The starting design is a nanobody modelled against a CUB domain-containing protein of the mussel Mytilus galloprovincialis. Its CDR3 loop lies along a target strand. No one has measured binding here: every structure and outcome comes from a structure prediction model.

Target, possibly a single domain: MSPNYPSNYYDNAVISWSHRTDEGRRFVILAIVIDLEETFDWLKVYHRPDKITELASWTGTLYSENVYSRDNYVYIEFTSDGSRTSMGFQIVVFPE

Starting nanobody: EVQLVESGGGLVQPGGSLRLSCAASGRTFDLLMMAWFRQAPGQEREFVAGIILSTGKTLYADSVRGRFTNSRDNSKNTLYLQMNSLRAEDTAVYYCAAADDDVVMMAEDSGDFDYWGQGTLVTVSS

The predicted pose of the binder on its target:
């Protein structure tokens, strides 16, 4: 017998990743699949953790998206407004 | 749940070629990526080449780009690494690795790979 709880108890979630490589290299951020609740859940790519320079912003259903970092550092953030039905995304980060 | 078995290592002269194989078995349907890493004695394990299984996209470390080619046999879940123009600095134990689903994966980070083979030794020496 499985309990009903705790389904859908998530508050707004923020999950982040940061990556650094050698100077002179950049990252490509490959979005294999994005399948998020449109406008409520976002995957965003920033130049720095201060979130002043946004490089990409992904929501809804998208395929084969990509973006390049500006230098050898990148900050990636997932946000949800707590109404999540799926955290469906796969991202591969690779320095070039 | 996934087993990886490498083969094809050996002794080769500088400028020579080798082809490594990695046979994957078990619960392989959900794998996101397969890759080759290598480790020379006293060195950290380093990324060599990888392939994203859903798209076929191949990724290469700068030190091997243009010399090594990743490929796979879709019918056998086998990853190949064709190594041409081998150099002494390519001497290492080569490991096959595979990663399950991951929401964000750093492809050069060995810590993001869940499954590892036992390794196959490649020696490049005159």
């Amino acid at each position: 017998m499985s309990p009903n709880y705790p389904s859908n108890y998530y508050d707004n979630a923020v999950i982040s990743w940061s990556h650094r490589t050698d100077e002179g290299r950049r990252f490509v951020i490959l979005a294999i699949v994005i399948d998020l609740e449109e406008t409520f859940d976002w995957l965003k790519v920033y130049h720095r953790p201060d979130k002043i320079t946004e490089l990409a912003s992904w929501t809804g259903t998208l395929y084969s998206e990509n973006v390049y970092s500006r230098d050898n550092y990148v900050y990636i953030e997932f946000t949800s407004d707590g109404s999540r039905t799926s955290m469906g995304f796969q991202i591969v980060v690779f320095p070039e | 749940e996934v087993q990886l078995v490498e083969s094809g290592g050996g002794l080769v002269q500088p400028g020579g070629s080798l082809r490594l194989s990695c046979a994957a078995s078990g619960r392989t349907f959900d794998l996101l990526m397969m890759a080759w890493f290598r480790q020379a004695p006293g060195q950290e394990r380093e990324f060599v080449a990888g392939i994203i299984l859903s798209t076929g996209k191949t990724l290469y470390a700068d030190s091997v780009r243009g010399r090594f080619t990743n490929s796979r046999d879709n019918s056998k879940n086998t990853l190949y690494l064709q190594m041409n123009s081998l150099r002494a600095e390519d001497t290492a134990v080569y490991y096959c690795a595979a990663a399950d689903d991951d929401v964000v994966m750093m492809a050069e980070d060995s810590g993001d790979f869940d499954y590892w083979g036992q390794g196959t030794l490649v020696t490049v020496s005159s």

Numbering runs sequentially along each chain, with no antibody scheme. Residues are the nanobody's unless marked as the target's. CDR3 pairs backbone to backbone with target Ile91 and Val93, while Val104 and Met106 cover a hydrophobic patch including target Trp17, His19 and Phe27. Framework Phe47 and CDR2 Leu59 meet target Phe94. Each variant is built from and compared with the reference, the best design so far.

Problem. CDR2 takes aspartate in place of Ser54, which grazes target Ile32, and tyrosine in place of Leu59, which rests on target Phe94. What happens?

Solution. The variant is less likely to bind, by the model, and cannot be placed with confidence. Charge or bulk beside hydrophobic residues could be responsible.

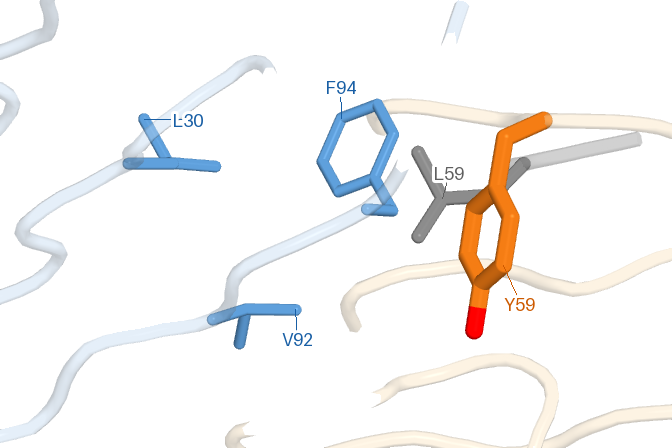
Tyrosine in place of Leu59 near target Leu30, Val92 and Phe94; close-ups show old side chains gray, new ones orange and target residues blue. The close-ups each come from a single predicted structure, whose polar contacts are dashed; a bond that most other predictions lack is treated as absent in the text.

Problem. Try asparagine in place of Leu31, a CDR1 residue without steady contact, and leucine in place of Met105, whose backbone bonds to target Ile91 and Val93. How does this fare?

Solution. The model rates binding more likely, so this becomes the reference. Asn31 stays off the target, Leu105 keeps the backbone bonds, and Leu32 gains contact with target Gln90. The less flexible leucine may steady the paired strand, though either mutation could be responsible.

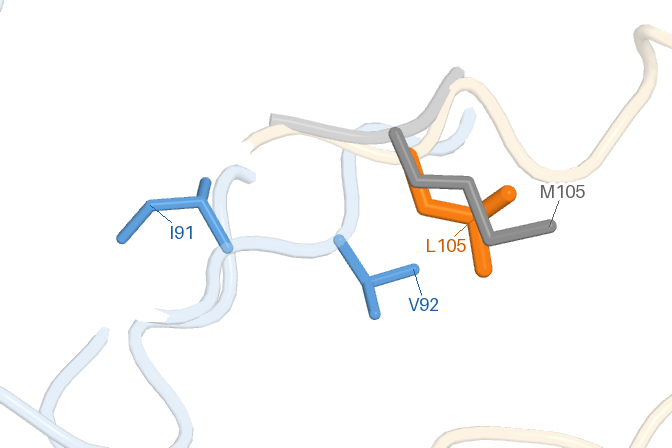
Leucine in place of Met105, with target Ile91 and Val92.

Problem. Put isoleucine in place of Leu59, against target Phe94, and valine in place of Glu108, which forms a salt bridge with target Arg25 and touches target Phe94 and Pro95. What follows?

Solution. Binding becomes much less likely in the model. Ile59 still meets target Phe94, but Val108 has no salt bridge and touches target His19 and Pro95. Leu32 leaves target Gln90 and Val92. Both new side chains branch next to the backbone, which may fit poorly.

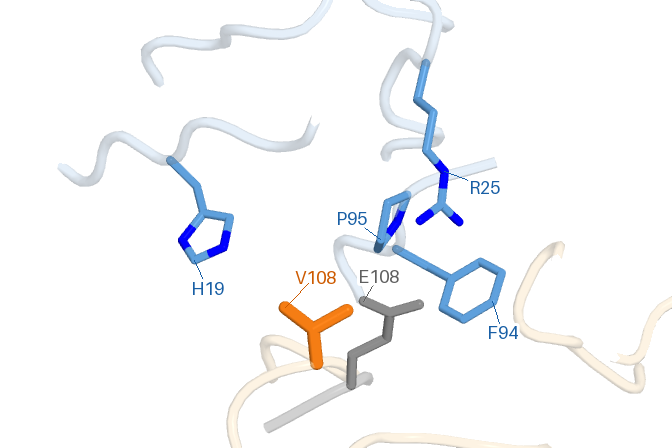
Valine in place of Glu108, with target His19, Arg25, Phe94 and Pro95.

Problem. What about lysine in place of Leu59, beside target Phe94, with serine in place of Asp100, which has no lasting contact?

Solution. The model finds this far less likely to bind and settles on no reliable arrangement. Lysine may bring charge into a hydrophobic contact, or Asp100 may help shape CDR3.

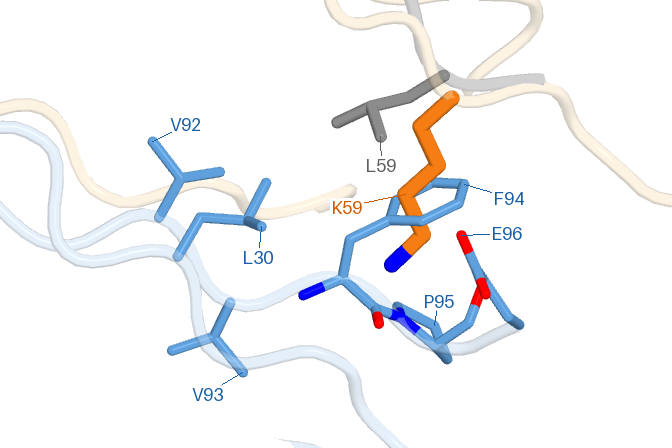
Lysine in place of Leu59, overlaid on the earlier design's pose, near target Leu30, Val92 and Phe94.

Problem. What does tyrosine in place of Leu59, next to target Phe94, do alone?

Solution. It leaves the nanobody much less likely to bind, by the model. Tyr59 reaches target Phe94, but Lys57 loses its contact with target Leu30. The larger ring probably disturbs the seating of CDR2.

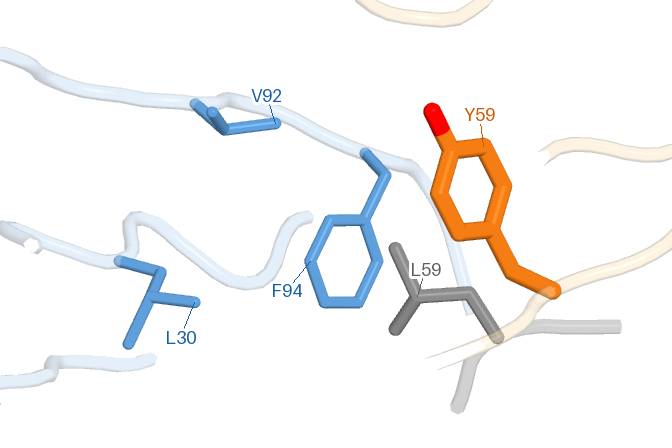
Tyrosine in place of Leu59, with target Leu30, Val92 and Phe94.

Problem. Ile52 lies against target Ile32 and Val92, and Val103 against target Trp17, Met87 and Phe89. How do methionine in place of Ile52 and phenylalanine in place of Val103 compare?

Solution. The predicted chance of binding falls sharply. Met52 adds target Leu30, but Phe103 loses target Trp17 and Met87, and the salt bridge from Asp62 to target Arg25 disappears. The ring may be too bulky, though methionine could share the blame.

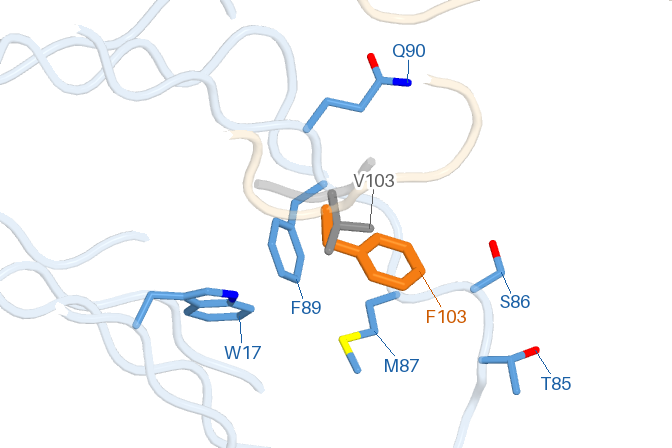
Phenylalanine in place of Val103, with target Trp17, Met87 and Phe89.

Problem. Consider asparagine in place of Val103, at that same patch of target Trp17, Met87 and Phe89. What is the effect?

Solution. By the model, this variant is more likely to bind, and it is the new reference. Asn103 gives up target Trp17 but stays against target Met87 and Phe89 and hydrogen-bonds to their backbone. Its amide apparently satisfies polar groups that valine cannot.

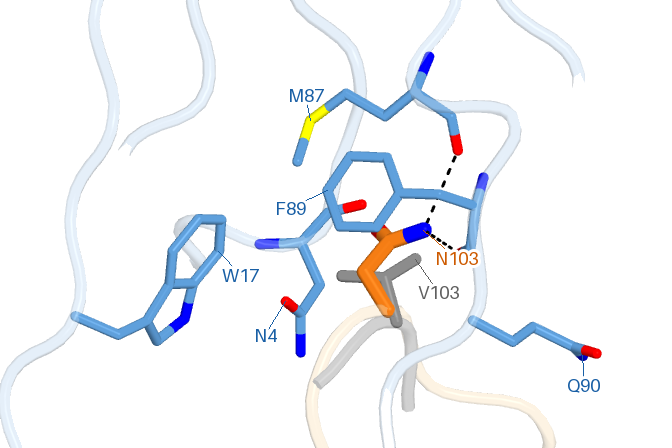
Asparagine in place of Val103, with target Trp17, Met87, Phe89 and Gln90.

Problem. Take alanine in place of Ile52, which covers target Ile32 and Val92, and alanine in place of Asp101, which hydrogen-bonds to target Gln90. What results?

Solution. The model judges binding less likely. Both alanines only brush the target. Met33 takes over from Leu32 at target Val92, and Met106 loses target Phe27 and Pro95. Less hydrophobic cover and a missing hydrogen bond could each loosen the fit.

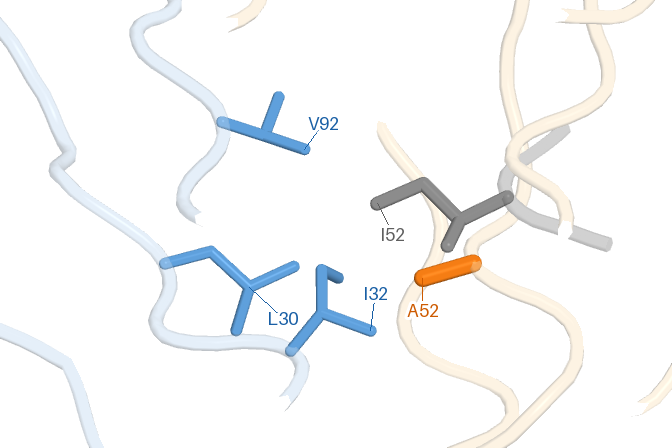
Alanine in place of Ile52, with target Leu30, Ile32 and Val92.

Problem. Leu105 pairs with the target strand and touches target Val92; Glu108 bridges to target Arg25. What of isoleucine in place of Leu105 and leucine in place of Glu108?

Solution. This pair is far less likely to bind, the model says. The nanobody shifts: Ile105 faces target Trp17 and Ile91, Leu108 meets target Val92 and Phe94, and Val104 and Met106 now bond to the backbone of target Ile91. The strand seems to have slipped out of register.

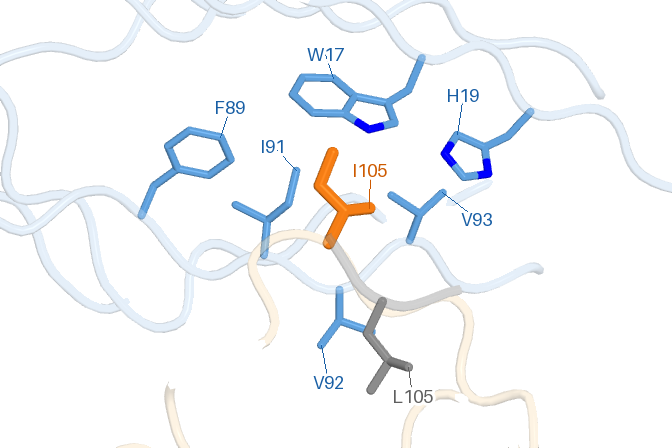
Isoleucine in place of Leu105, with target Trp17, Ile91, Val92 and Val93.

Problem. Introduce valine in place of Asp102, which skims target Phe89 and Gln90, and aspartate in place of Glu108, the partner of target Arg25. How does the model respond?

Solution. It considers binding more likely, and both mutations join the reference. Val102 remains peripheral, while Asp108 keeps target Phe94 and Pro95 without the salt bridge. That bridge appears dispensable, but the contacts do not explain the gain.

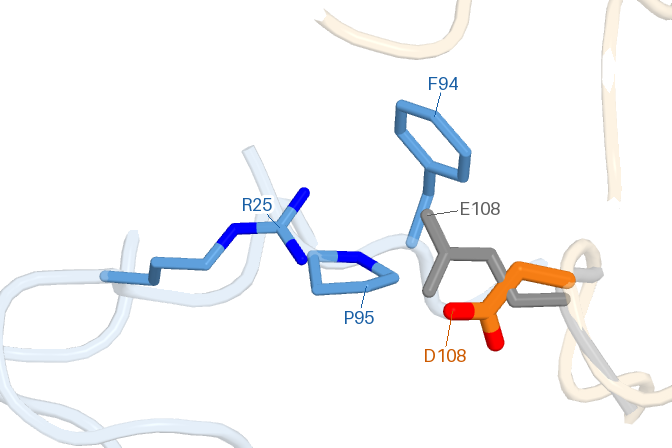
Aspartate in place of Glu108, with target Arg25, Phe94 and Pro95.

Problem. What comes of valine in place of Leu59, the neighbour of target Phe94?

Solution. Binding is less likely, by the model. Val59 still touches target Phe94 and Lys57 joins it, but Phe47, Ala107 and Asp108 all lose that ring. Leucine's shape probably keeps this cluster together.

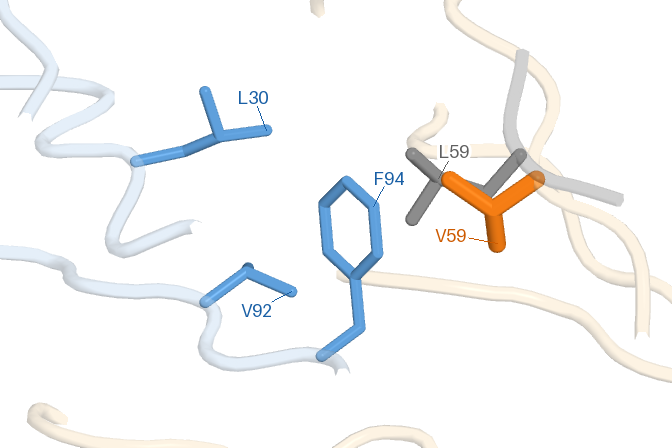
Valine in place of Leu59, with target Leu30, Val92 and Phe94.

Problem. Lys57 leans on target Leu30, and Asn103 bonds to the backbone of target Met87 and Phe89. How do threonine in place of Lys57 and arginine in place of Asn103 fare?

Solution. The model makes this variant less likely to bind. Thr57 hardly reaches target Leu30, Arg103 lacks asparagine's side-chain hydrogen bonds, and Asp101 loses its bond to target Gln90. Threonine may be too short, or arginine too long.

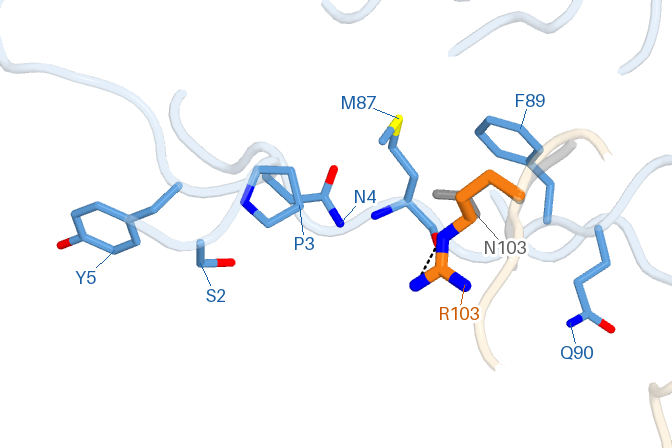
Arginine in place of Asn103, with target Met87, Phe89 and Gln90.

Problem. Restore valine in place of Asn103, beside target Met87 and Phe89, and methionine in place of Leu105, beside target Val92. What changes?

Solution. The modelled likelihood of binding drops steeply. Strand pairing survives and Leu32 gains target Gln90, but Val103 loses target Met87 and the side-chain hydrogen bonds, and Met105 loses target Val92. Both losses plausibly contribute.

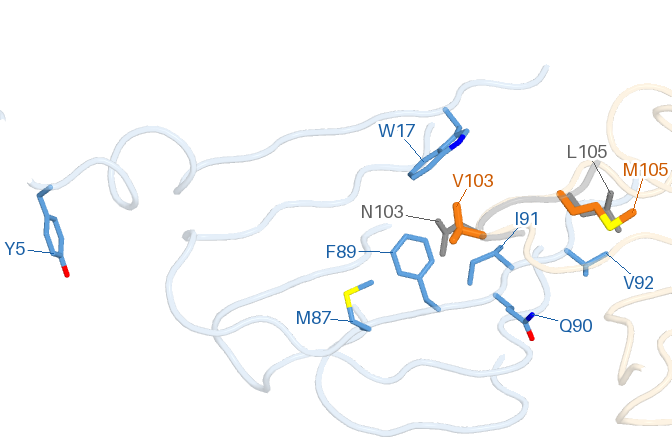
Valine in place of Asn103 and methionine in place of Leu105, with target Met87, Phe89, Ile91 and Val92.

Problem. Ser54 lies at the edge of target Ile32, and Val102 at the edge of target Phe89 and Gln90. What do phenylalanine in place of Ser54 and tyrosine in place of Val102 do?

Solution. The variant is about as likely to bind, by the model, and the reference stays. Phe54 meets target Ile32 and Tyr63, and Tyr102 meets target Gln90 and Val92. Asp101 and Leu105 lose their respective holds on target Gln90 and Val92, perhaps cancelling the gains.

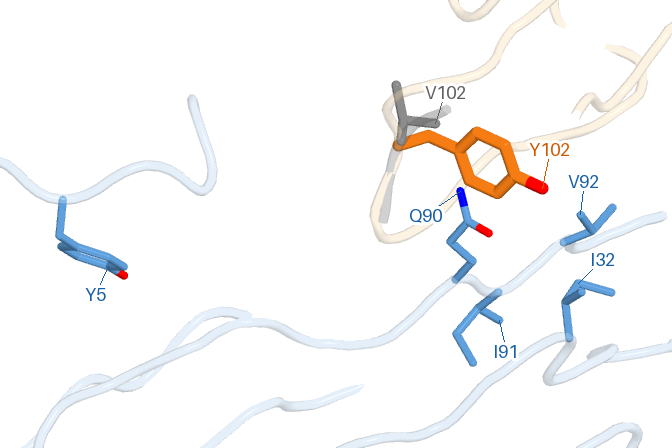
Tyrosine in place of Val102, with target Gln90 and Val92.

Problem. How about arginine in place of Leu32, which touches target Val92, and aspartate in place of Asn103, which bonds to the backbone of target Met87 and Phe89?

Solution. Together they make binding far less likely in the model. Arg32 finds no stable contact, Asp103 loses those bonds, and Asp101 releases target Gln90. Aspartate's side chain cannot donate hydrogen bonds as asparagine's can, a plausible part of the cost.

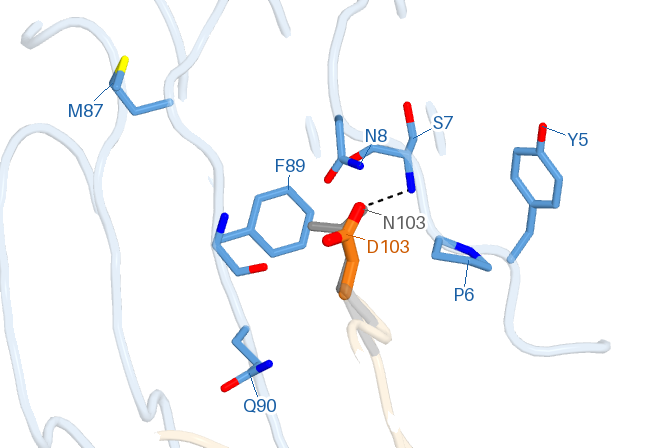
Aspartate in place of Asn103, with target Met87, Phe89 and Gln90.

Problem. Test proline in place of Leu59, at target Phe94, with methionine in place of Leu105, at target Val92. What is predicted?

Solution. The model sees binding as much less likely. Pro59 and Ile52 touch target Phe94, but Phe47 and Asp108 no longer do. Met105 loses target Val92, and Arg65 approaches the like-charged target Arg25. Proline may distort the end of CDR2, though its effect is not isolated.

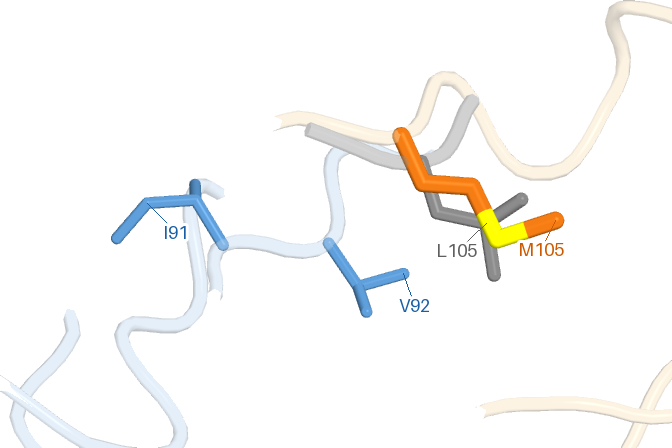
Methionine in place of Leu105, with target Ile91 and Val92.

Problem. Ile52 spans target Ile32 and Val92, while Val102 makes only glancing contact. What follows from histidine in place of Ile52 and serine in place of Val102?

Solution. Predicted binding becomes far less likely. Ser102 stays marginal, His52 keeps only target Ile32, and Leu32 also leaves target Val92. A polar ring probably suits this aliphatic surface poorly, though serine may contribute.

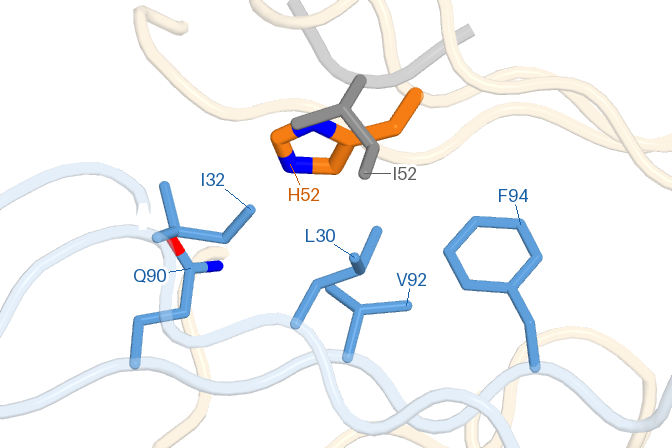
Histidine in place of Ile52, with target Leu30, Ile32 and Val92.

Problem. Val104 sits against target Trp17 and Ile91, and Leu105 pairs with the target strand. What happens with leucine in place of Val104 and glycine in place of Leu105?

Solution. By the model, the variant is much less likely to bind. Leu104 retains only target Trp17, Gly105 loses the backbone bonds, and Asn103 detaches from target Met87 and Ile91. Glycine's flexibility or leucine's extra bulk may unravel the pairing.

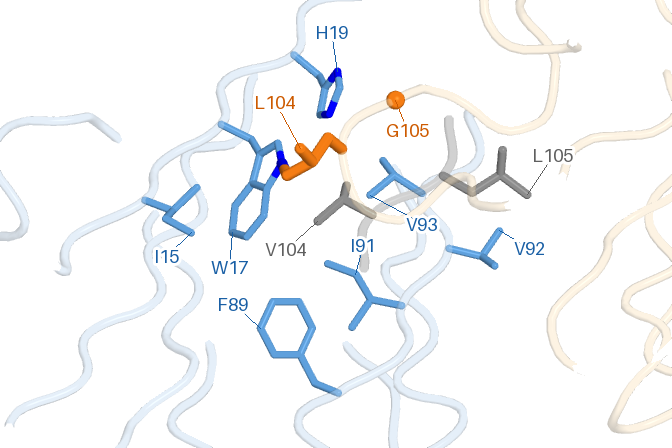
Leucine in place of Val104 and glycine in place of Leu105, with target Trp17, His19, Ile91 and Val93.

The best design overall carries asparagine in place of Leu31, valine in place of Asp102, asparagine in place of Val103, leucine in place of Met105 and aspartate in place of Glu108. The model places it confidently and finds it far more likely to bind than the starting design.

Final nanobody: EVQLVESGGGLVQPGGSLRLSCAASGRTFDNLMMAWFRQAPGQEREFVAGIILSTGKTLYADSVRGRFTNSRDNSKNTLYLQMNSLRAEDTAVYYCAAADDVNVLMADDSGDFDYWGQGTLVTVSS

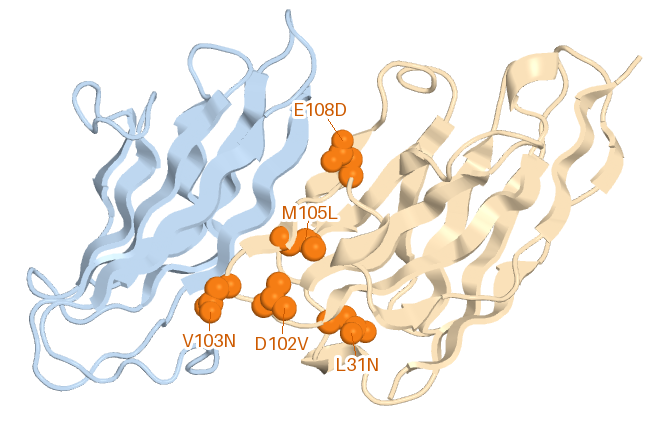
The whole final complex, with the target pale blue, the nanobody pale orange and side chains that differ from the start as orange spheres.

For this target, the predictions favor a CDR3 strand paired with target Ile91 and Val93 through residues 103, 105 and 107. Position 103 suits a small neutral amide that bonds to the backbone of target Met87 and Phe89. Hydrophobic Val104 and Met106 cover the patch around target Trp17 and His19, while Asp101 bonds to target Gln90. Aliphatic Leu32, Ile52 and Leu105 surround target Val92, and Leu59 joins Phe47 at target Phe94. An acid at 108 appears in every reference, although its salt bridge seems optional.

The predictions argue against tyrosine or valine at 59. With less certainty, because the mutations came in pairs, they also disfavor other replacements at 52 and 59, bulk or charge at 103, glycine or isoleucine at 105, and hydrophobic residues at 108. Aromatic rings at peripheral positions 54 and 102 add contacts without a predicted benefit.